The target was an SGNH hydrolase-type esterase domain-containing protein from Vibrionaceae.

Target sequence: MLNDPYEAGKNGLDYLYPCIESHHPDLVVIMLGTNDLKSRFNLTASDISKGAGRLVQLVQNYKHRFMVKPPEVLLVSPTHVLEVDPLKEGFTNAEPKSKELGYYFKLRSEELGCHFFDAATEIQPCPKEGIHWQVDQHKKFAKILAKRIPEIFEGNI

Starting nanobody, numbered sequentially along the chain: QVQLVESGGGLVQPGGSLRLSCAASGFTSSIVQFAWFRQAPGKEREGVSWLLTATGATTYVDSVKDRFTISRHNANNTVYLQMNMLKPEDTAIYYCAARVIVDRPGGYIPKYYWGQGTQVTVSS

The predicted pose of the binder on its target:
Amino acid sequence: MLNDPYEAGKNGLDYLYPCIESHHPDLVVIMLGTNDLKSRFNLTASDISKGAGRLVQLVQNYKHRFMVKPPEVLLVSPTHVLEVDPLKEGFTNAEPKSKELGYYFKLRSEELGCHFFDAATEIQPCPKEGIHWQVDQHKKFAKILAKRIPEIFEGNI
Amino acid sequence: QVQLVESGGGLVQPGGSLRLSCAASGFTSSIVQFAWFRQAPGKEREGVSWLLTATGATTYVDSVKDRFTISRHNANNTVYLQMNMLKPEDTAIYYCAARVIVDRPGGYIPKYYWGQGTQVTVSS
């Protein structure tokens, strides 16, 4: 979860504040947690959600002199994973745990007062390997975001 | 019908104190966060302080940290902003805001409801 899924070998925390400092975003979308399902981490769904919550807090507590408020945060709970043949042993028992993530991520978003979307309600993982998204699901998520982002700002600016 | 009513604004000398109050009524959904914003003449409205209802956690912008305190009276759903060591740059209309969950497919967005504002003027 807190390892950056977009850049190998980088911690998401090490990348988060430099990005906010450089770009001054109005919205941060946090979509992490699938990697934390790996059995070697021995994390519960609740533990994973608390890690996501800490990222939300870091964004919300970011202080910048020119900003009139911190960025809005959209917390996205990951899709379920499927334990299919190409799924490496590192994701053993990840499927039932992944089905709990939406509940706990929702709890974190309520506690922290941020925006929430459970990707598992609309997005399916690739049926052949069970973790990544096929092109049509990326397009579906993009359409959801394109509609949701204006709604986030309409009520909060 | 949802209402937020601010009170307690006024004229005060530099170094003085004011206590703003905000009474929230008519909310049918849970309020997840209270906030105070302010808008000085010719400037954009800016956040001042936030209070999460679930945890009681508070946040302040640096310019008011250690001078302002946001608090909540649970029994009457009233939110306060204690403003100490006031400076002329604190002169603004102060707005109370409440964030309420609005459901959306697959999730939700918290949306602000705003009060009418109360004037605070710090002048020597």
């Amino acid at each position: 979860m807190l390892n950056d899924p977009y850049e190998a070998g980088k911690n998401g925390l090490d990348y988060l504040y430099p990005c906010i400092e450089s770009h001054h975003p109005d919205l941060v979308v946090i979509m992490l947690g699938t990697n934390d399902l790996k059995s070697r981490f021995n994390l519960t769904a609740s533990d994973i959600s608390k890690g996501a919550g800490r990222l939300v807090q870091l964004v919300q507590n970011y202080k910048h002199r020119f900003m009139v408020k911190p960025p809005e945060v959209l917390l996205v709970s990951p899709t379920h994973v499927l334990e299919v043949d190409p799924l490496k042993e590192g994701f053993t028992n990840a499927e039932p745990k992944s089905k709990e993530l939406g509940y706990y991520f929702k709890l974190r978003s309520e506690e922290l007062g941020c925006h929430f979307f459970d990707a598992a309600t609309e997005i399916q993982p690739c049926p052949k390997e069970g973790i990544h998204w096929q092109v049509d699901q990326h397009k579906k998520f993009a359409k959801i975001l394109a509609k949701r982002i204006p709604e986030i700002f309409e009520g909060n600016i | 019908q949802v209402q937020l009513v601010e009170s307690g604004g006024g004229l005060v000398q530099p170094g003085g104190s004011l206590r703003l109050s905000c009474a929230a009524s008519g909310f049918t959904s849970s309020i997840v966060q209270f906030a105070w914003f302010r808008q000085a003449p010719g400037k954009e409205r800016e956040g001042v302080s936030w209070l999460l209802t679930a945890t009681g956690a508070t946040t302040y912008v640096d310019s008011v940290k250690d001078r302002f305190t946001i608090s909540r009276h649970n029994a009457n759903n009233t939110v306060y902003l204690q403003m100490n060591m006031l400076k002329p740059e604190d002169t603004a209309i102060y707005y109370c805001a409440a964030r309420v969950i609005v459901d959306r497919p697959g999730g939700y967005i918290p949306k602000y409801y705003w009060g009418q504002g109360t004037q605070v003027t710090v002048s020597s």

The structures and every effect on binding described here came from computation, not from experiment.

The first trial changed Y to Q at position 112, in the nanobody's CDR3, and the modelled interaction got much weaker. The tyrosine had rested against target N156 and formed a backbone-to-backbone hydrogen bond with G155. With glutamine, the complex could not be modelled reliably. Glutamine has the same backbone groups, so the missing aromatic ring was the likelier cause.

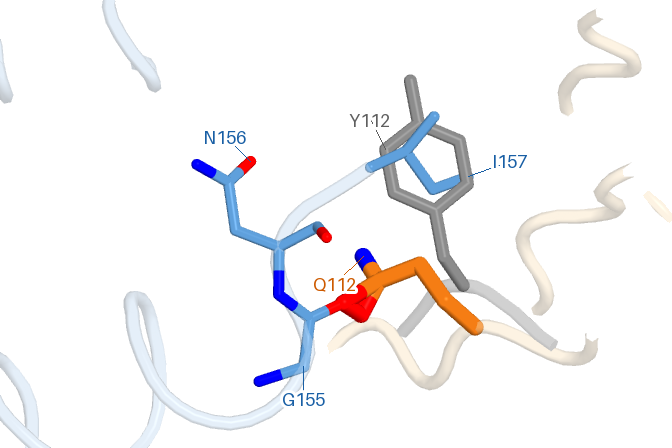
Y to Q at position 112 beside target G155, N156 and I157, with the old side chain gray, the new one orange and target residues blue. Only one of the repeated predictions is pictured each time, with dashes for its possible hydrogen bonds; the discussion ignores those that don't recur across predictions.

Changing K to Y at position 111 of CDR3 was predicted to be very damaging. The lysine had lain against target G155, whereas the variant had no dependable placement on the target. A rigid ring may have fitted this helical surface less easily than a flexible chain.

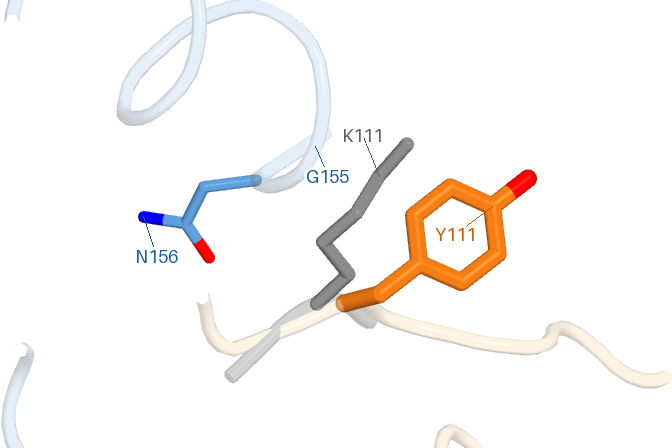
K to Y at position 111, with target G155 and N156.

The next trial, R to L at position 99 of CDR3, had a strongly negative predicted effect. The arginine had made a salt bridge with E72, on a target strand, and a hydrogen bond with N156. A leucine side chain can make neither, which probably explained why its binding mode was left uncertain.

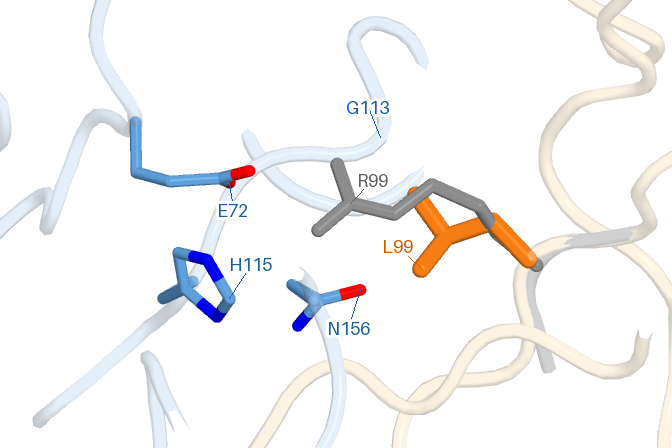
R to L at position 99, overlaid on the parent's pose, with target E72, G113, H115 and N156.

With Y to A at position 112, the design was far inferior by the score. No trustworthy complex emerged to replace the tyrosine's contacts with target G155 and N156. Neither polar glutamine nor small alanine had substituted for it, suggesting that the broad ring supported this end of CDR3.

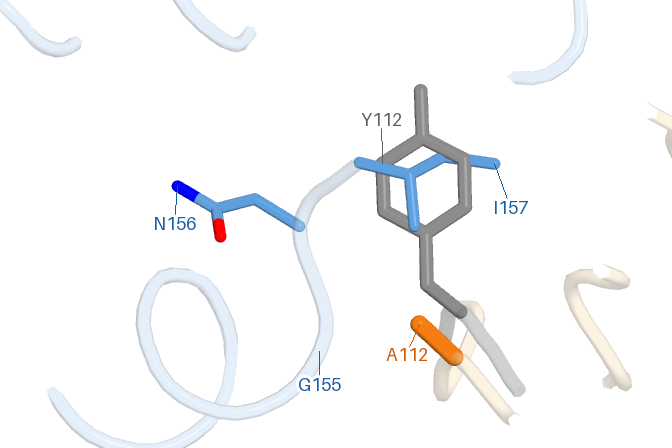
Y to A at position 112, with target G155, N156 and I157.

L to M at position 52, in CDR2, made the modelled interaction much weaker. The leucine had formed a hydrophobic contact with target L112, and with methionine the docking became uncertain. Both residues are nonpolar, so the branched shape may have mattered, although that single contact did not explain so large a loss.

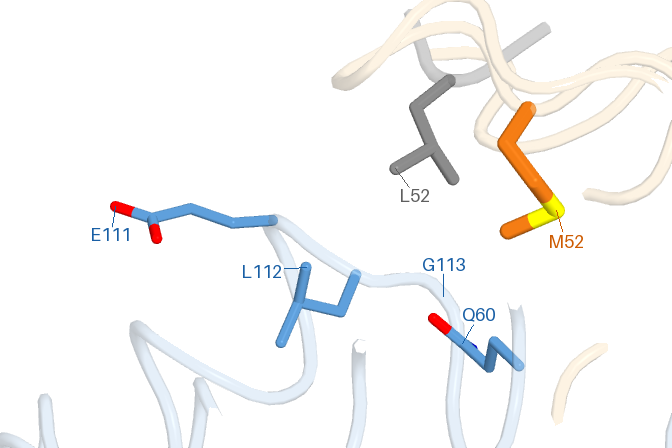
L to M at position 52, with target Q60, E111, L112 and G113.

The predicted effect of P to E at position 105, in CDR3, was also sharply negative. The proline's backbone had hydrogen-bonded to target R148. Glutamate might in principle have paired with that arginine, but no reliable arrangement was found. Proline restricts the backbone and may have held the loop in a shape suited to the target.

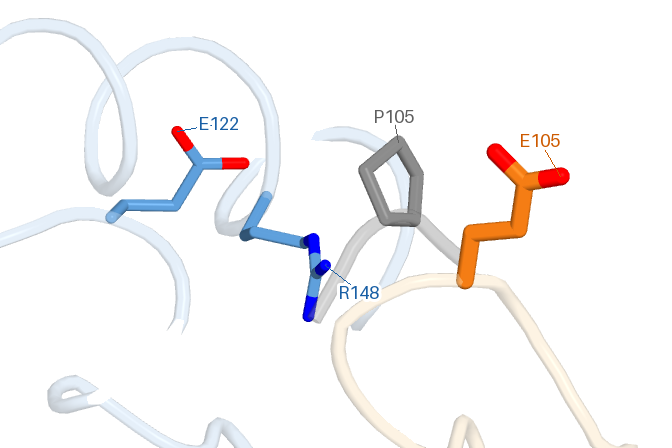
P to E at position 105, with target E122 and R148.

A trial of G to S at position 106, also in CDR3, proved far inferior by the score. The glycine had made a backbone-to-backbone hydrogen bond with D118 on a target strand, while the serine variant could not be placed with confidence. Such a close approach may have left no room for a side chain, or required backbone angles that favor glycine.

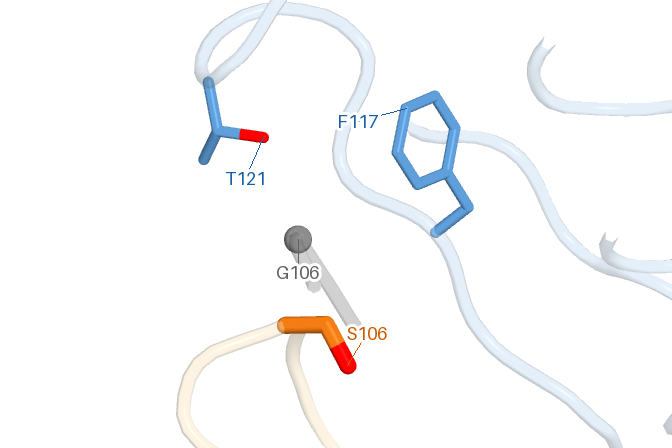
G to S at position 106, overlaid on the parent's pose, with target F117 and T121.

Changing S to K at position 30, in CDR1, made the modelled interaction stronger. The serine had no consistent contact with the target, but the lysine formed a salt bridge with E110 on a target helix. A long, positively charged side chain plausibly suited this acidic spot. The K30 variant became the parent sequence.

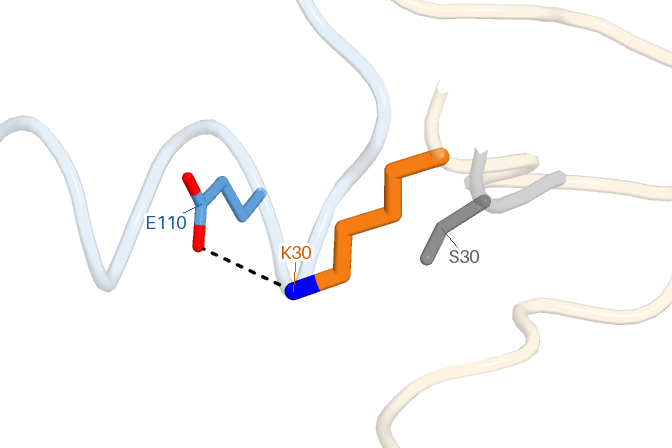
S to K at position 30, with target E110.

On that background, G to E at position 106 was predicted to be severely damaging. The glycine's backbone bond to target D118 gave way to an unresolved binding mode. Since small, neutral serine had fared similarly, the loss of glycine seemed a better explanation than the added charge.

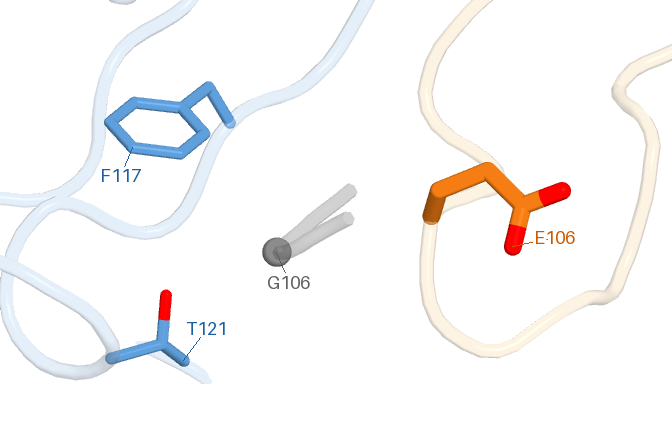
G to E at position 106, overlaid on the parent's pose, with target F117 and T121.

K to R at position 30 was predicted to be tolerated, with essentially no change. The lysine's salt bridge to target E110 disappeared, and arginine found no lasting contact of its own. The contacts therefore did not explain the tie; positive charge near the acidic helix may have counted for more than one particular pairing. The parent sequence kept K30.

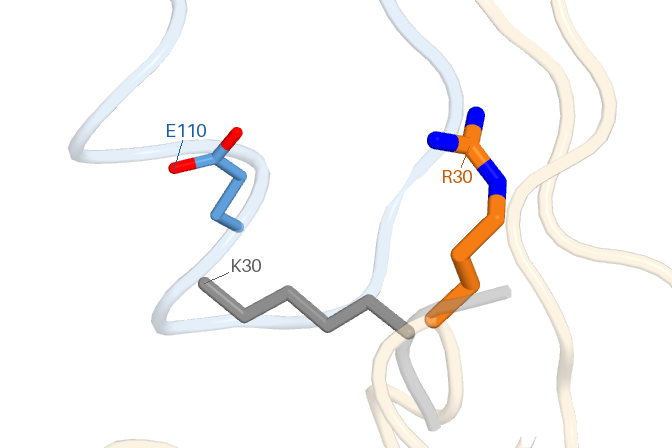
K to R at position 30, with target E110.

P to L at position 110, in CDR3, was superior by the score. The proline had sat against target C114 and H115, with a backbone hydrogen bond to N156. Leucine kept these, reached G113 and added a backbone hydrogen bond to H115. Nearby, nanobody Y108 gained contact with target H115 and a hydrogen bond to the C114 backbone. In exchange, nanobody V32 largely lost contact with G113, and Y112 lost a backbone bond to N156. Unlike proline, leucine has a backbone NH to donate, and this together with a side chain of suitable size probably improved the fit along the target strand. The design with K30 and L110 became the parent sequence.

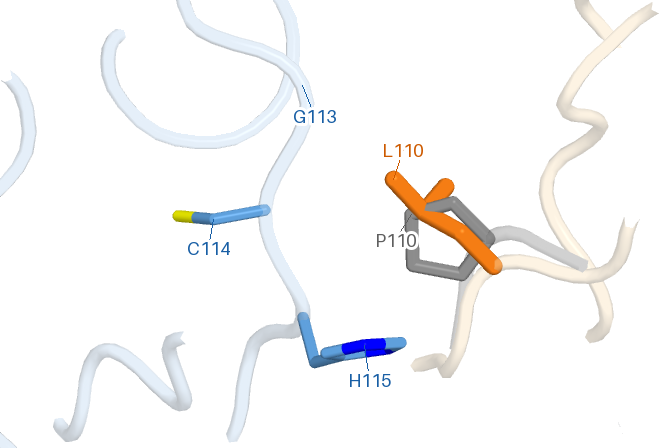
P to L at position 110, with target G113, C114 and H115.

With G to T at position 107 of CDR3, the modelled interaction got far weaker. The glycine had only grazed target F116 and F117, whereas threonine pressed against F117 and hydrogen-bonded to the F116 backbone. Elsewhere, however, nanobody P105 and Y108 lost their hydrogen bonds to target R148 and C114, respectively. Nanobody R104 stopped packing against R148, leaving their like charges close together. The branched side chain seemed to have gained local contacts by distorting the surrounding loop.

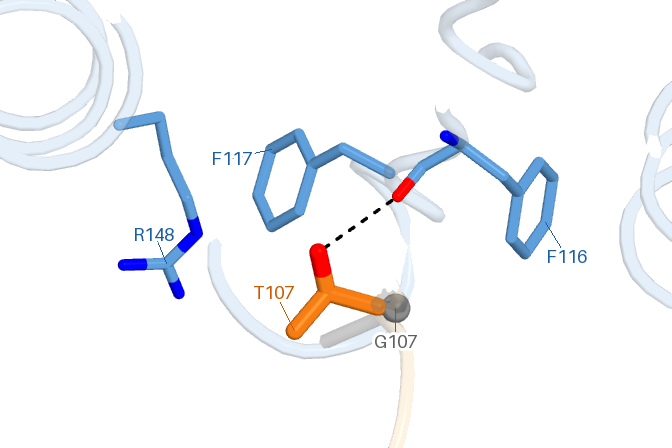
G to T at position 107, with target F116, F117 and R148.

The predicted effect of I to V at position 109, in CDR3, was neutral. The isoleucine had leaned on R148, E151 and I152 of a target helix, and the shorter valine retained R148 and I152. The contact with E151 apparently contributed little. I109 stayed in the parent sequence.

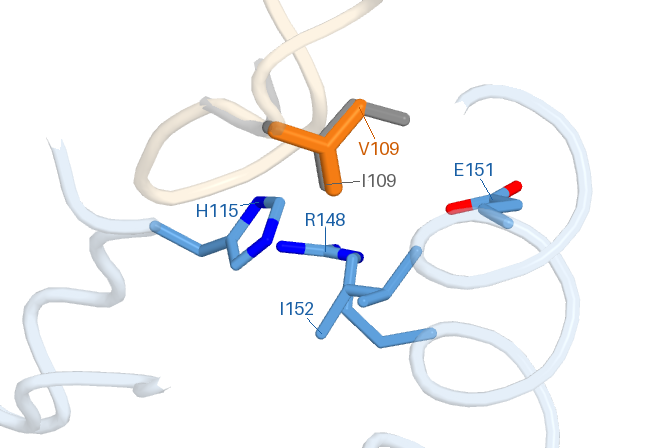
I to V at position 109, with target H115, R148, E151 and I152.

V to I at position 32, in CDR1, left the modelled interaction about the same. Valine had only brushed target E110 and G113, and the larger isoleucine made firmer contact with E110. A little more nonpolar surface against a charged residue probably offered little, and V32 was retained.

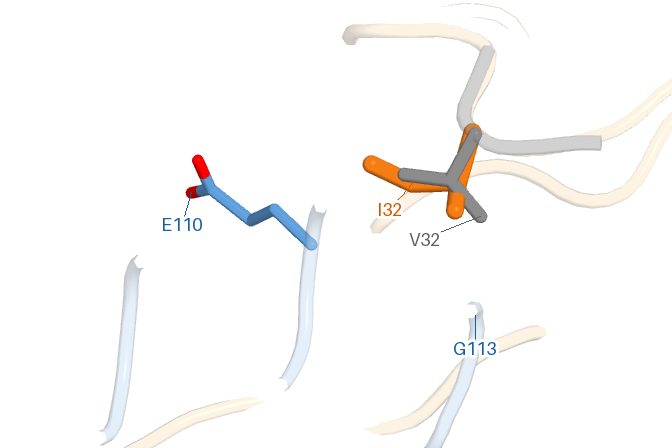
V to I at position 32, with target E110 and G113.

Changing L to F at position 110 was predicted to be highly damaging. Phenylalanine preserved the leucine's backbone bonds to target H115 and N156 and its contacts with G113 and C114, but no longer packed against H115. Nanobody I109 took up contact with H115, and Y112 regained its backbone bond to N156. Farther away, the salt bridges from nanobody K30 to target E110 and from framework D62 to target K63 were lost, as was the contact of CDR2 A54 with target E111. The bulkier ring may have shifted the whole nanobody, so the backbone bonds alone were not enough.

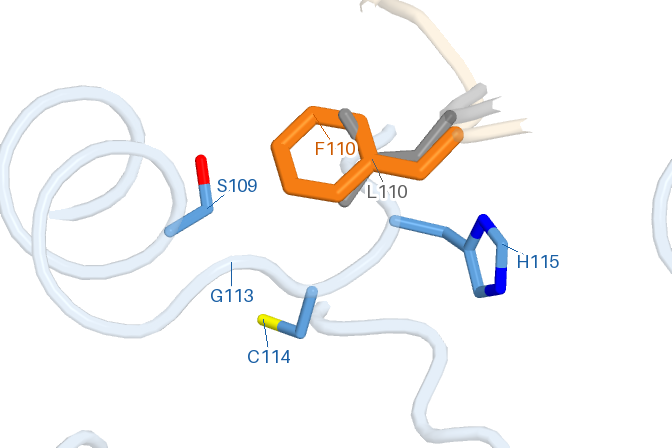
L to F at position 110, with target S109, G113, C114 and H115.

The best design overall carried S to K at position 30 and P to L at position 110. It was far superior to the start by the score, and its interface was predicted with confidence.

Final sequence: QVQLVESGGGLVQPGGSLRLSCAASGFTSKIVQFAWFRQAPGKEREGVSWLLTATGATTYVDSVKDRFTISRHNANNTVYLQMNMLKPEDTAIYYCAARVIVDRPGGYILKYYWGQGTQVTVSS

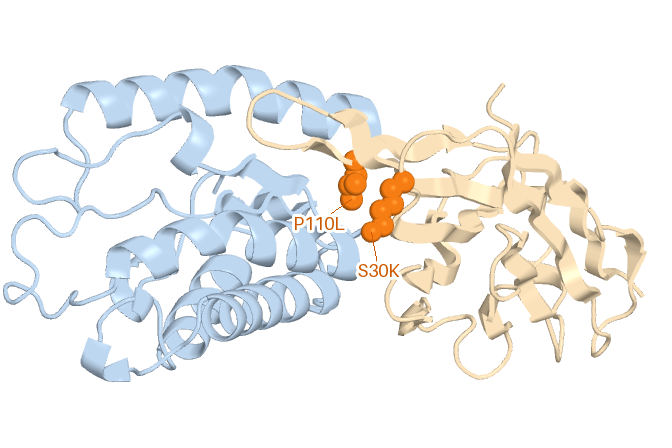
The whole final complex, with the target pale blue, the nanobody pale orange and the side chains that differ from the start as orange spheres.

For this target, the predictions favored a CDR3 lying closely along the strand from H115 to D118 and against the neighboring helices. In the nanobody, that meant glycine at 106 and 107, proline at 105, a branched aliphatic residue at 109 and leucine at 110. Y108, though never varied, had the most extensive contacts, spanning that strand and the helix bearing target S109 and E110. Positive side chains complemented the target's glutamates: R99 at E72, the untested R104 at E151, and lysine or arginine at 30 near E110. The predictions also favored keeping nanobody L52, K111 and Y112, while position 32 accepted valine or isoleucine. They argued against adding side chains at the two glycines, placing aromatic rings at 110 or 111, and removing the charge at 99 or the ring at 112.